# A nanobody against an NfeD-like C-terminal domain

The binder covered a surface made largely of β-strands, with a helical segment at one side and the end of the chain at the other. That surface belonged to an NfeD-like C-terminal domain-containing protein from Thermoprotei, whose sequence here may represent only one domain. All structures and outcomes described are computed predictions, not experimental measurements.

Target: MLAALFALAVYLASVSQPYYQLQSASYALAGLAALGAVAVAYLGYKVRQALRRRPADYKSQLIGAVGSAKTDIRPGQPGVVYVAGEEWTAVSDEEIKRGEEVAVVEVEGLTVKVKKVKSS

Starting nanobody: QVQLQESGGGLVQPGGSLRLSCAASGSNFRNYDMGWYRQPPGKQREWVATITTSGDTVYADSVKGRFAISRDNAKNTVYLQMNDLKPEDTAVYYCNAKRGNLPSWGQGTQVTVSS

Backbone model:
């Protein structure tokens, strides 16, 4: 009877301690590394996607958008407009006074071509 | 996130008239500047007209005097009345809603002006 209890105690000690703790720590570290790698890859993908879209998206947001002239604008005399939350260098084929509403009709680089908006 | 649905497109003879509608789903329609754009066959999408939140309007030179944009905030709808249609007006017409830097686009409706 004493020999059987001793054999059981040795068996339980050999199963329960050093191998289990090492294996558990490895799984936890692997899991954290995997989650971190997925998070970094996902964020990197989203950042690249957003950066590639910015130049094309600004034109589609500007053309047809309405803002206001911050300076006078005349044919041959560029001015400044406030459109889509930012100031832009603006040109026009018509005379526009400071404070008038304008719409963007063309975009070339960071310069916009504008027209007056009519009250109706 | 507003969703836009255009309707009223079709085939019409030169000199004819057509009225496009764009129904918006979602809240805050009153806060959007609404616009119409078109894409002719084989060409880039081009701006047609814009109506502001206050109801002021502006038109591309190619349609001024022939087209009229309007909005009905009670029905969450923007309209484009197209008169004196010409073959060069043939395009897919898109409705657009702009609020800040978040534009929303419809799926488009075909307008064909042909004899």
């Amino acid at each position: 009877m004493l020999a059987a209890l001793f054999a059981l105690a040795v068996y339980l000690a050999s199963v329960s301690q050093p191998y289990y703790q090492l294996q558990s720590a490895s799984y936890a570290l692997a899991g954290l590394a995997a989650l971190g790698a997925v998070a970094v890859a996902y964020l990197g993908y989203k950042v690249r996607q957003a950066l590639r879209r910015r130049p094309a998206d600004y034109k589609s947001q500007l053309i047809g958008a309405v803002g206001s002239a911050k300076t006078d604008i005349r044919p041959g005399q560029p001015g400044v407009v406030y459109v889509a939350g930012e100031e832009w260098t603006a040109v026009s084929d018509e005379e526009i006074k400071r404070g008038e509403e304008v719409a963007v009709v063309e975009v070339e680089g960071l310069t916009v071509k504008v027209k007056k908006v009519k009250s109706s | 996130q507003v969703q836009l649905q255009e309707s009223g497109g079709g085939l019409v003879q030169p000199g004819g008239s057509l009225r496009l509608s764009c129904a918006a789903s979602g809240s805050n329609f009153r806060n959007y500047d609404m616009g119409w754009y078109r894409q002719p066959p084989g060409k880039q999408r081009e701006w047609v007209a814009t109506i502001t939140t206050s109801g002021d309007t502006v038109y591309a030179d190619s349609v001024k005097g022939r087209f009229a944009i309007s909005r009905d905030n009670a029905k969450n709808t923007v309209y484009l009345q197209m008169n004196d249609l010409k073959p060069e007006d043939t395009a897919v017409y898109y409705c657009n809603a702009k609020r800040g830097n978040l534009p929303s686009w419809g799926q488009g409706t075909q307008v064909t002006v042909s004899s």

Residues are numbered sequentially along each chain, not by an antibody scheme. At the start, the binder's CDR2 ran along the target's Lys115 to Ser119, framework residues Tyr37 and Trp47 covered the target's Ile63, and CDR3 reached the target's helical Ser60 and Gln61. Each variant was compared with the parent sequence, the best design up to that point.

## N101I

N101I, in CDR3, left predicted affinity about the same. The binder's Asn101 had hydrogen-bonded through its backbone to the target's Gln61, whereas isoleucine rested against the target's Ala84. The binder's Pro103 also lost contact with Gln61, so the new nonpolar contact may only have offset the losses. The parent was kept.

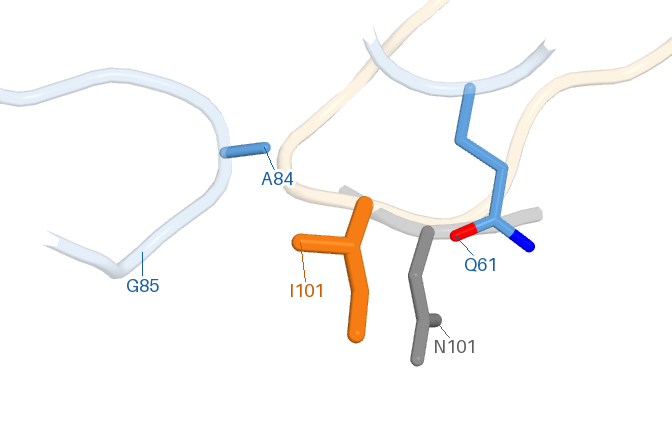
N101I near the target's Gln61, Ala84 and Gly85, with the old side chain in gray, the new one in orange and target residues in blue. In every panel, a dashed line is a polar contact in that particular model; the text follows the consensus of the predictions, so the two can differ.

## N101L

The N101L variant ranked level with the parent and was not adopted. Leucine only grazed the target's Gln61 and Ala84, and the backbone hydrogen bond was gone, suggesting that this bond contributed little.

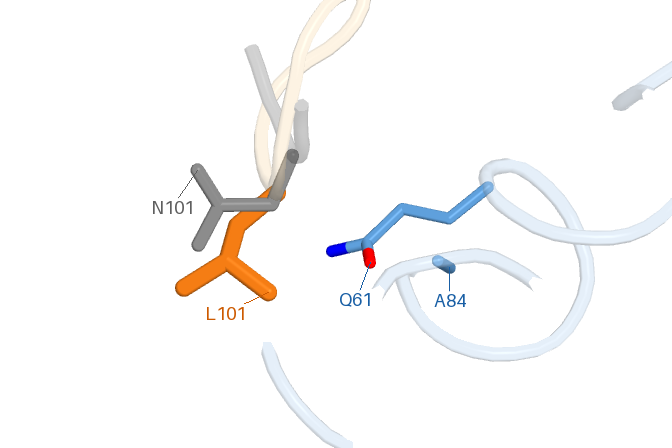
N101L beside the target's Gln61 and Ala84.

## Y59F

Y59F, in CDR2, was computed to be neutral and was set aside. Both tyrosine and phenylalanine hydrogen-bonded to the target's Lys115 through the binder's backbone, an interaction that does not need the ring hydroxyl.

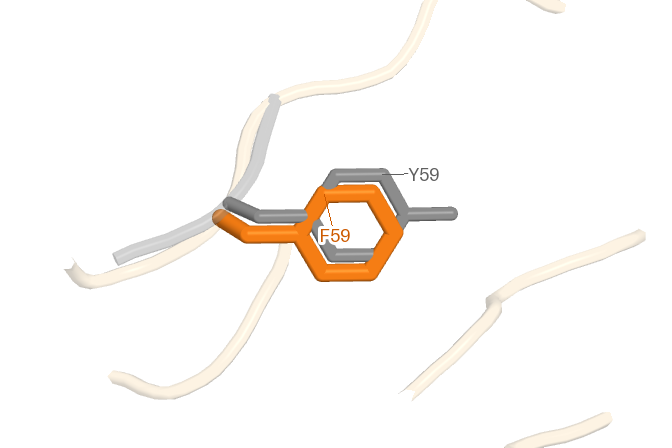
Y59F, with no target residue near enough to be drawn.

## V58M

With V58M, predicted affinity fell sharply. The binder's Val58, in CDR2, had nestled against the target's Ala103, Lys115 and Val117, but the methionine variant could not be placed reliably. A short, branched side chain probably fitted this strand surface in a way that a longer, flexible one could not. Valine stayed.

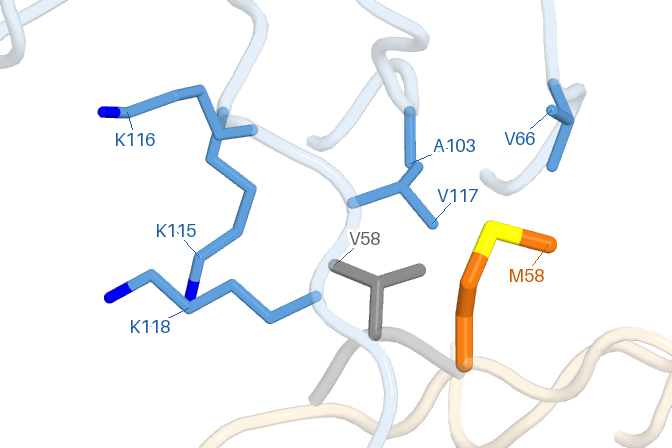
V58M among the target's Val66, Ala103 and Lys115 to Lys118.

## D56E

D56E was predicted to weaken binding and was dropped. The binder's Asp56, in CDR2, had touched the target's Lys118 and Ser119 while lying near the like-charged target residue Glu101. The variant gave no dependable model of the complex, so the cause is uncertain, but a longer acid may have added crowding or repulsion.

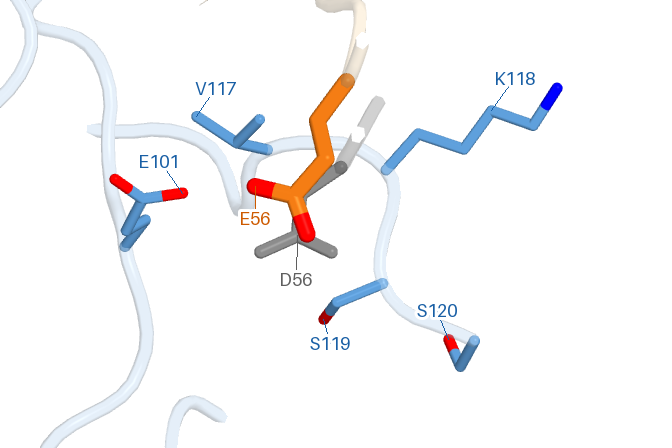
D56E near the target's Glu101 and Val117 to Ser120.

## N101S

Predicted affinity held steady with N101S. Serine lost the backbone hydrogen bond and merely brushed the target's Gln61. Small polar and larger nonpolar side chains thus appeared interchangeable here, and asparagine remained.

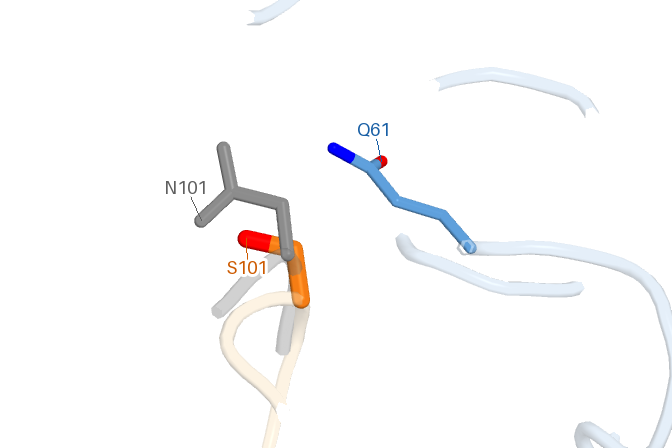
N101S beside the target's Gln61.

## L102G

L102G, in CDR3, produced a better predicted binder and became the parent sequence. The binder's Leu102 had made no consistent contact with the target, and glycine only skimmed the target's Gln61. Elsewhere, the binder's Thr50 gained contact with the target's Val66. These small changes do not fully explain the gain, though glycine's backbone freedom may have let the loop settle more easily.

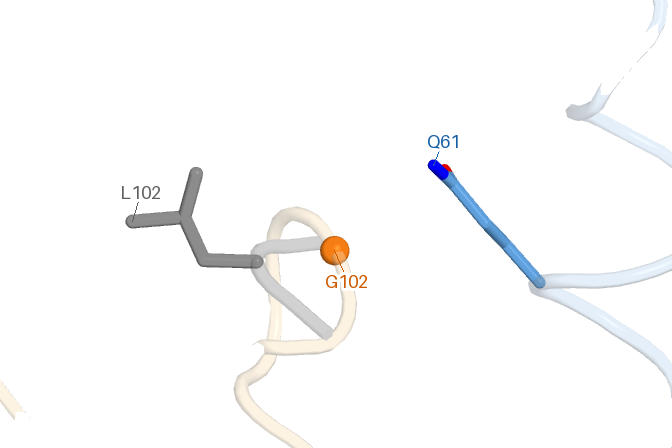
L102G next to the target's Gln61.

## T52A

The CDR2 mutation T52A ranked lower than the new parent and was discarded. Alanine still touched the target's Val66, as threonine had, but the neighboring contacts shifted. The binder's Thr50 lost Val66, while its Asp33 gained that residue and its Asp56 reached the target's Val117. Threonine's extra bulk may have filled the space better, although the contacts alone do not settle this.

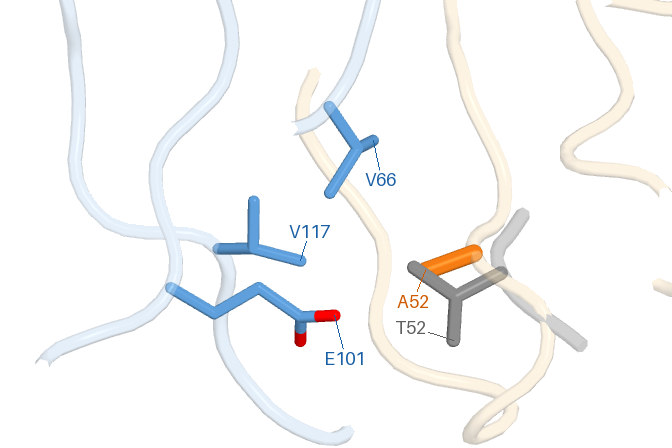
T52A with the target's Val66, Glu101 and Val117.

## K98T

K98T, in CDR3, was computed to be strongly unfavorable. In this parent, the binder's Lys98 had hydrogen-bonded to the backbone of the target's Ile63 and lain against the target's Ala65. With threonine, the binding arrangement was uncertain. Lysine offers a long nonpolar stem and a charged donor at its tip, and threonine was probably too short to replace either. Lysine was retained.

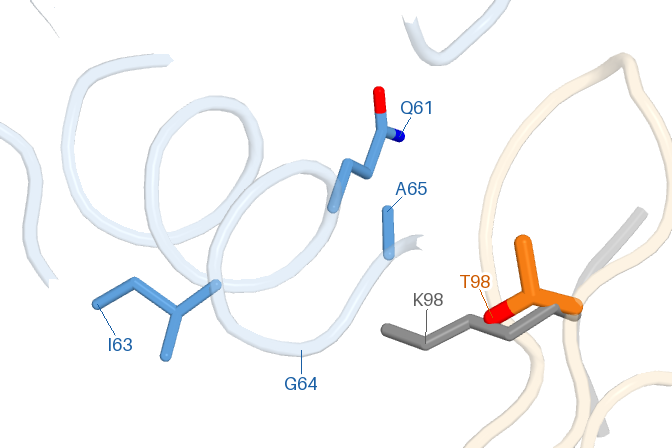
K98T near the target's Gln61, Ile63, Gly64 and Ala65.

## Y59F with Gly102

In the L102G background, Y59F again made no real difference to predicted binding. The binder's backbone hydrogen bond to the target's Lys115 persisted with either ring, and the parent kept tyrosine.

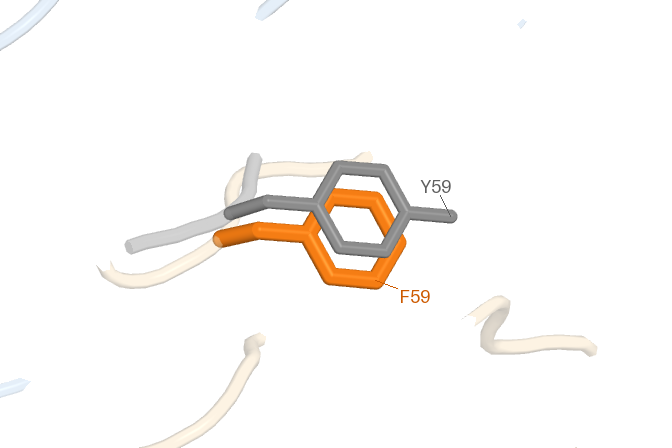
Y59F in the L102G background, with no target residue within drawing range.

## P103Q

Predicted affinity rose substantially with P103Q, in CDR3. The binder's Pro103 had simply leaned on the target's Gln61. Glutamine preserved that contact and added a hydrogen bond to the target's Ser60. Around it, the binder's Lys98 gained a hydrogen bond to the Ser60 backbone, and the backbones of the binder's Gly100 and Gly102 bonded to Gln61. The binder's Asp56 lost contact with the target's Lys118.

Proline restricts the backbone and cannot donate a hydrogen bond, so its replacement plausibly both supplied a polar partner and let CDR3 fit around the helical residues. This variant became the parent sequence.

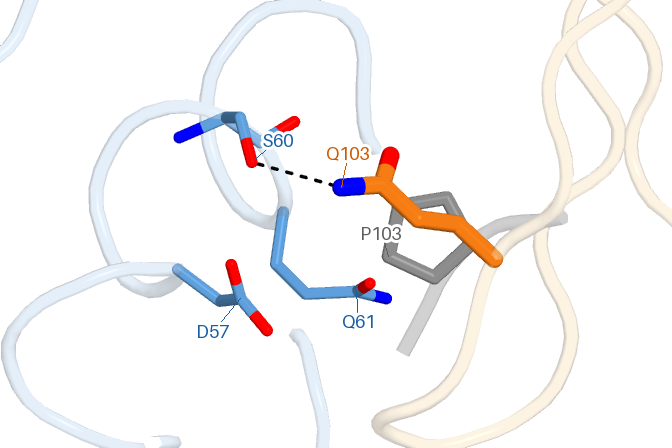
P103Q facing the target's Asp57, Ser60 and Gln61.

## K98E

K98E gave a much poorer predicted binder and was not carried forward. The binder's Lys98 had been bonding to the backbones of the target's Ser60 and Gln61 while contacting the target's Ala65. No trustworthy pose emerged for glutamate, which is shorter and cannot donate hydrogen bonds to backbone carbonyls. Together with the threonine result, this suggested a need for a long donor.

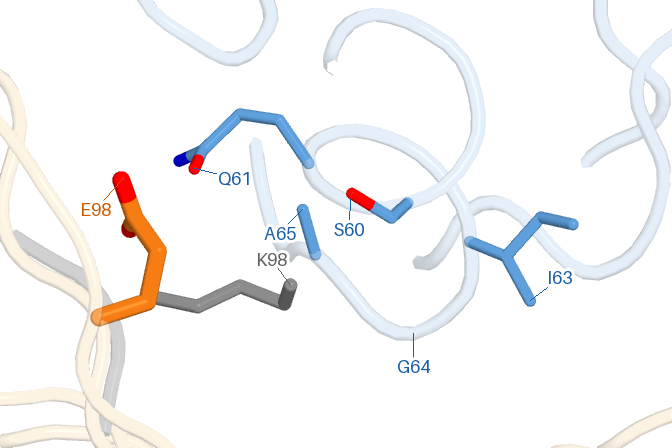
K98E laid onto the parent's pose, near the target's Ser60, Gln61 and Ile63 to Ala65.

## D56G

D56G was predicted to strengthen binding. The binder's Asp56 had contacted the target's Ser119 and still sat near the target's Glu101. Glycine removed that like-charge pairing and only lightly met the target's Val117 to Ser120. Meanwhile, the binder's Asp33 gained contact with the target's Val66, and its Thr52 with Val117.

Since glutamate had been unfavorable here, relief of repulsion or crowding is a reasonable inference, though glycine removed charge and bulk together. The mutation joined L102G and P103Q in the parent sequence.

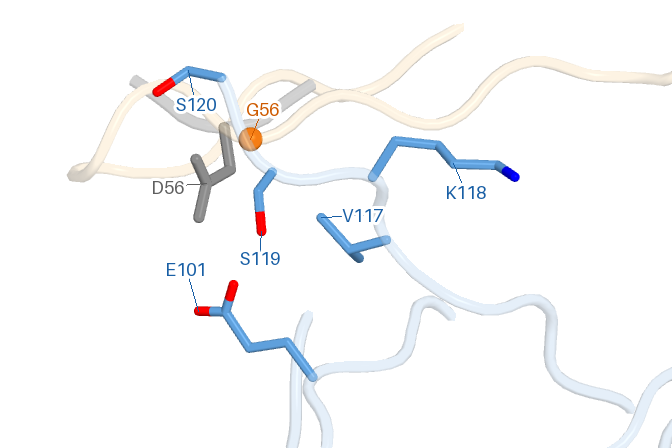
D56G near the target's Glu101 and Val117 to Ser120.

## K98T with Gly56 and Gln103

On the updated parent, K98T again ranked far lower. Lysine's hydrogen bonds to the backbones of the target's Ser60 and Gln61 disappeared, along with its contact with Ala65, and threonine found no lasting partner. The binder's Gly100 and Gly102 also lost their bonds to Gln61, and its Tyr37 no longer pressed against the target's Ile63. Lys98 therefore seemed to support this whole side of the interface, and it stayed.

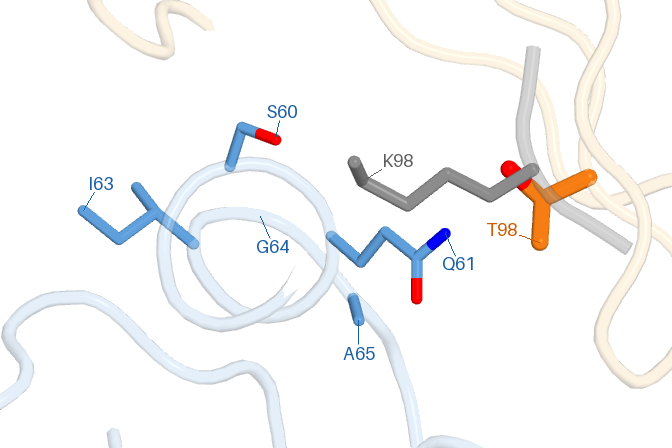
K98T in the updated parent, near the target's Ser60, Gln61 and Ile63 to Ala65.

## N101I with Gly56, Gly102 and Gln103

N101I remained neutral for predicted binding in this background and was not adopted. The binder's Asn101 now had only glancing contact with the target's Gln61 and Ala84. Isoleucine was similarly peripheral, adding just a faint touch on the target's Gly85.

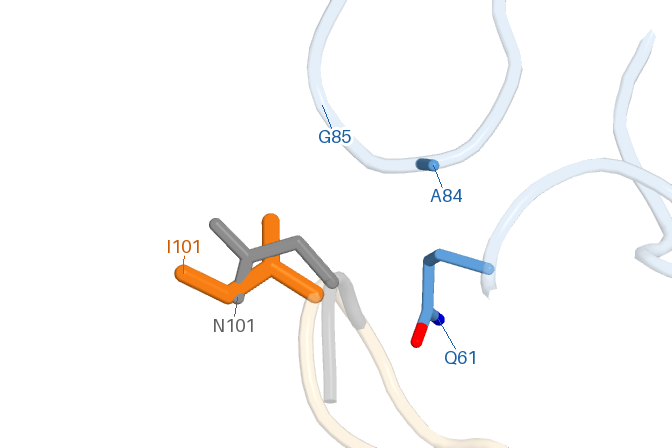
N101I in the updated parent, beside the target's Gln61, Ala84 and Gly85.

## G55R

The CDR2 variant G55R ranked about even with the parent. The binder's Gly55 had scarcely reached the target's terminal Ser120, while arginine hydrogen-bonded to it through the binder's backbone. A bond to a probably mobile chain end may be worth little, and glycine was kept.

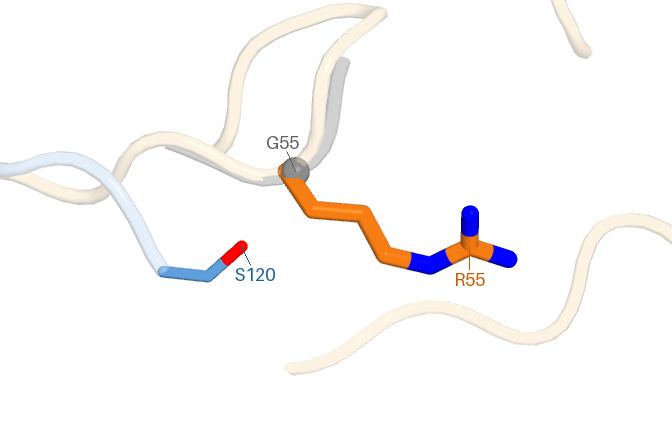
G55R beside the target's Ser120.

## The resulting design

The best design carried D56G, L102G and P103Q. It ranked far higher than the starting nanobody, and its interface was modelled with confidence.

Final nanobody: QVQLQESGGGLVQPGGSLRLSCAASGSNFRNYDMGWYRQPPGKQREWVATITTSGGTVYADSVKGRFAISRDNAKNTVYLQMNDLKPEDTAVYYCNAKRGNGQSWGQGTQVTVSS

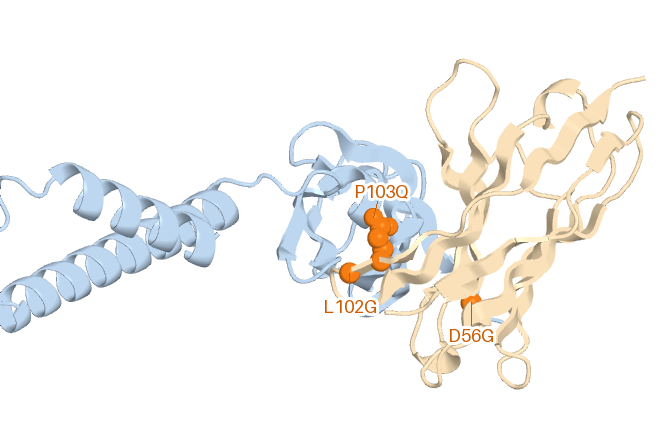
The final complex, with the target in pale blue, the binder in pale orange and the positions changed by D56G, L102G and P103Q as orange spheres.

## What the predictions favor against this target

At the target's Ser60 and Gln61, the predictions favor hydrogen bonding from an adaptable CDR3. That means a long donor at binder position 98, where lysine outperformed both threonine and glutamate, glycine at 102, and glutamine rather than proline at 103.

On the strands, they favor compact, branched side chains: the binder's Val58 against the target's Ala103, Lys115 and Val117, and its Thr52 against Val66 and Val117. Lengthening the former to methionine or trimming the latter to alanine is best avoided. So is an acid at binder position 56, near the target's Glu101, where glycine was preferred.

The final model also included contacts from positions that were never mutated. The binder's Tyr37 and Trp47 covered the target's Ile63, Gly64 and Val105, Thr50 bonded to the Gly64 backbone, Thr57 paired backbones with the target's Lys118, and Asp61 formed a salt bridge with the target's Lys115. These are sensible to preserve, though their individual value was untested. The substitutions tried at binder positions 55, 59 and 101 were tolerated but offered no predicted gain.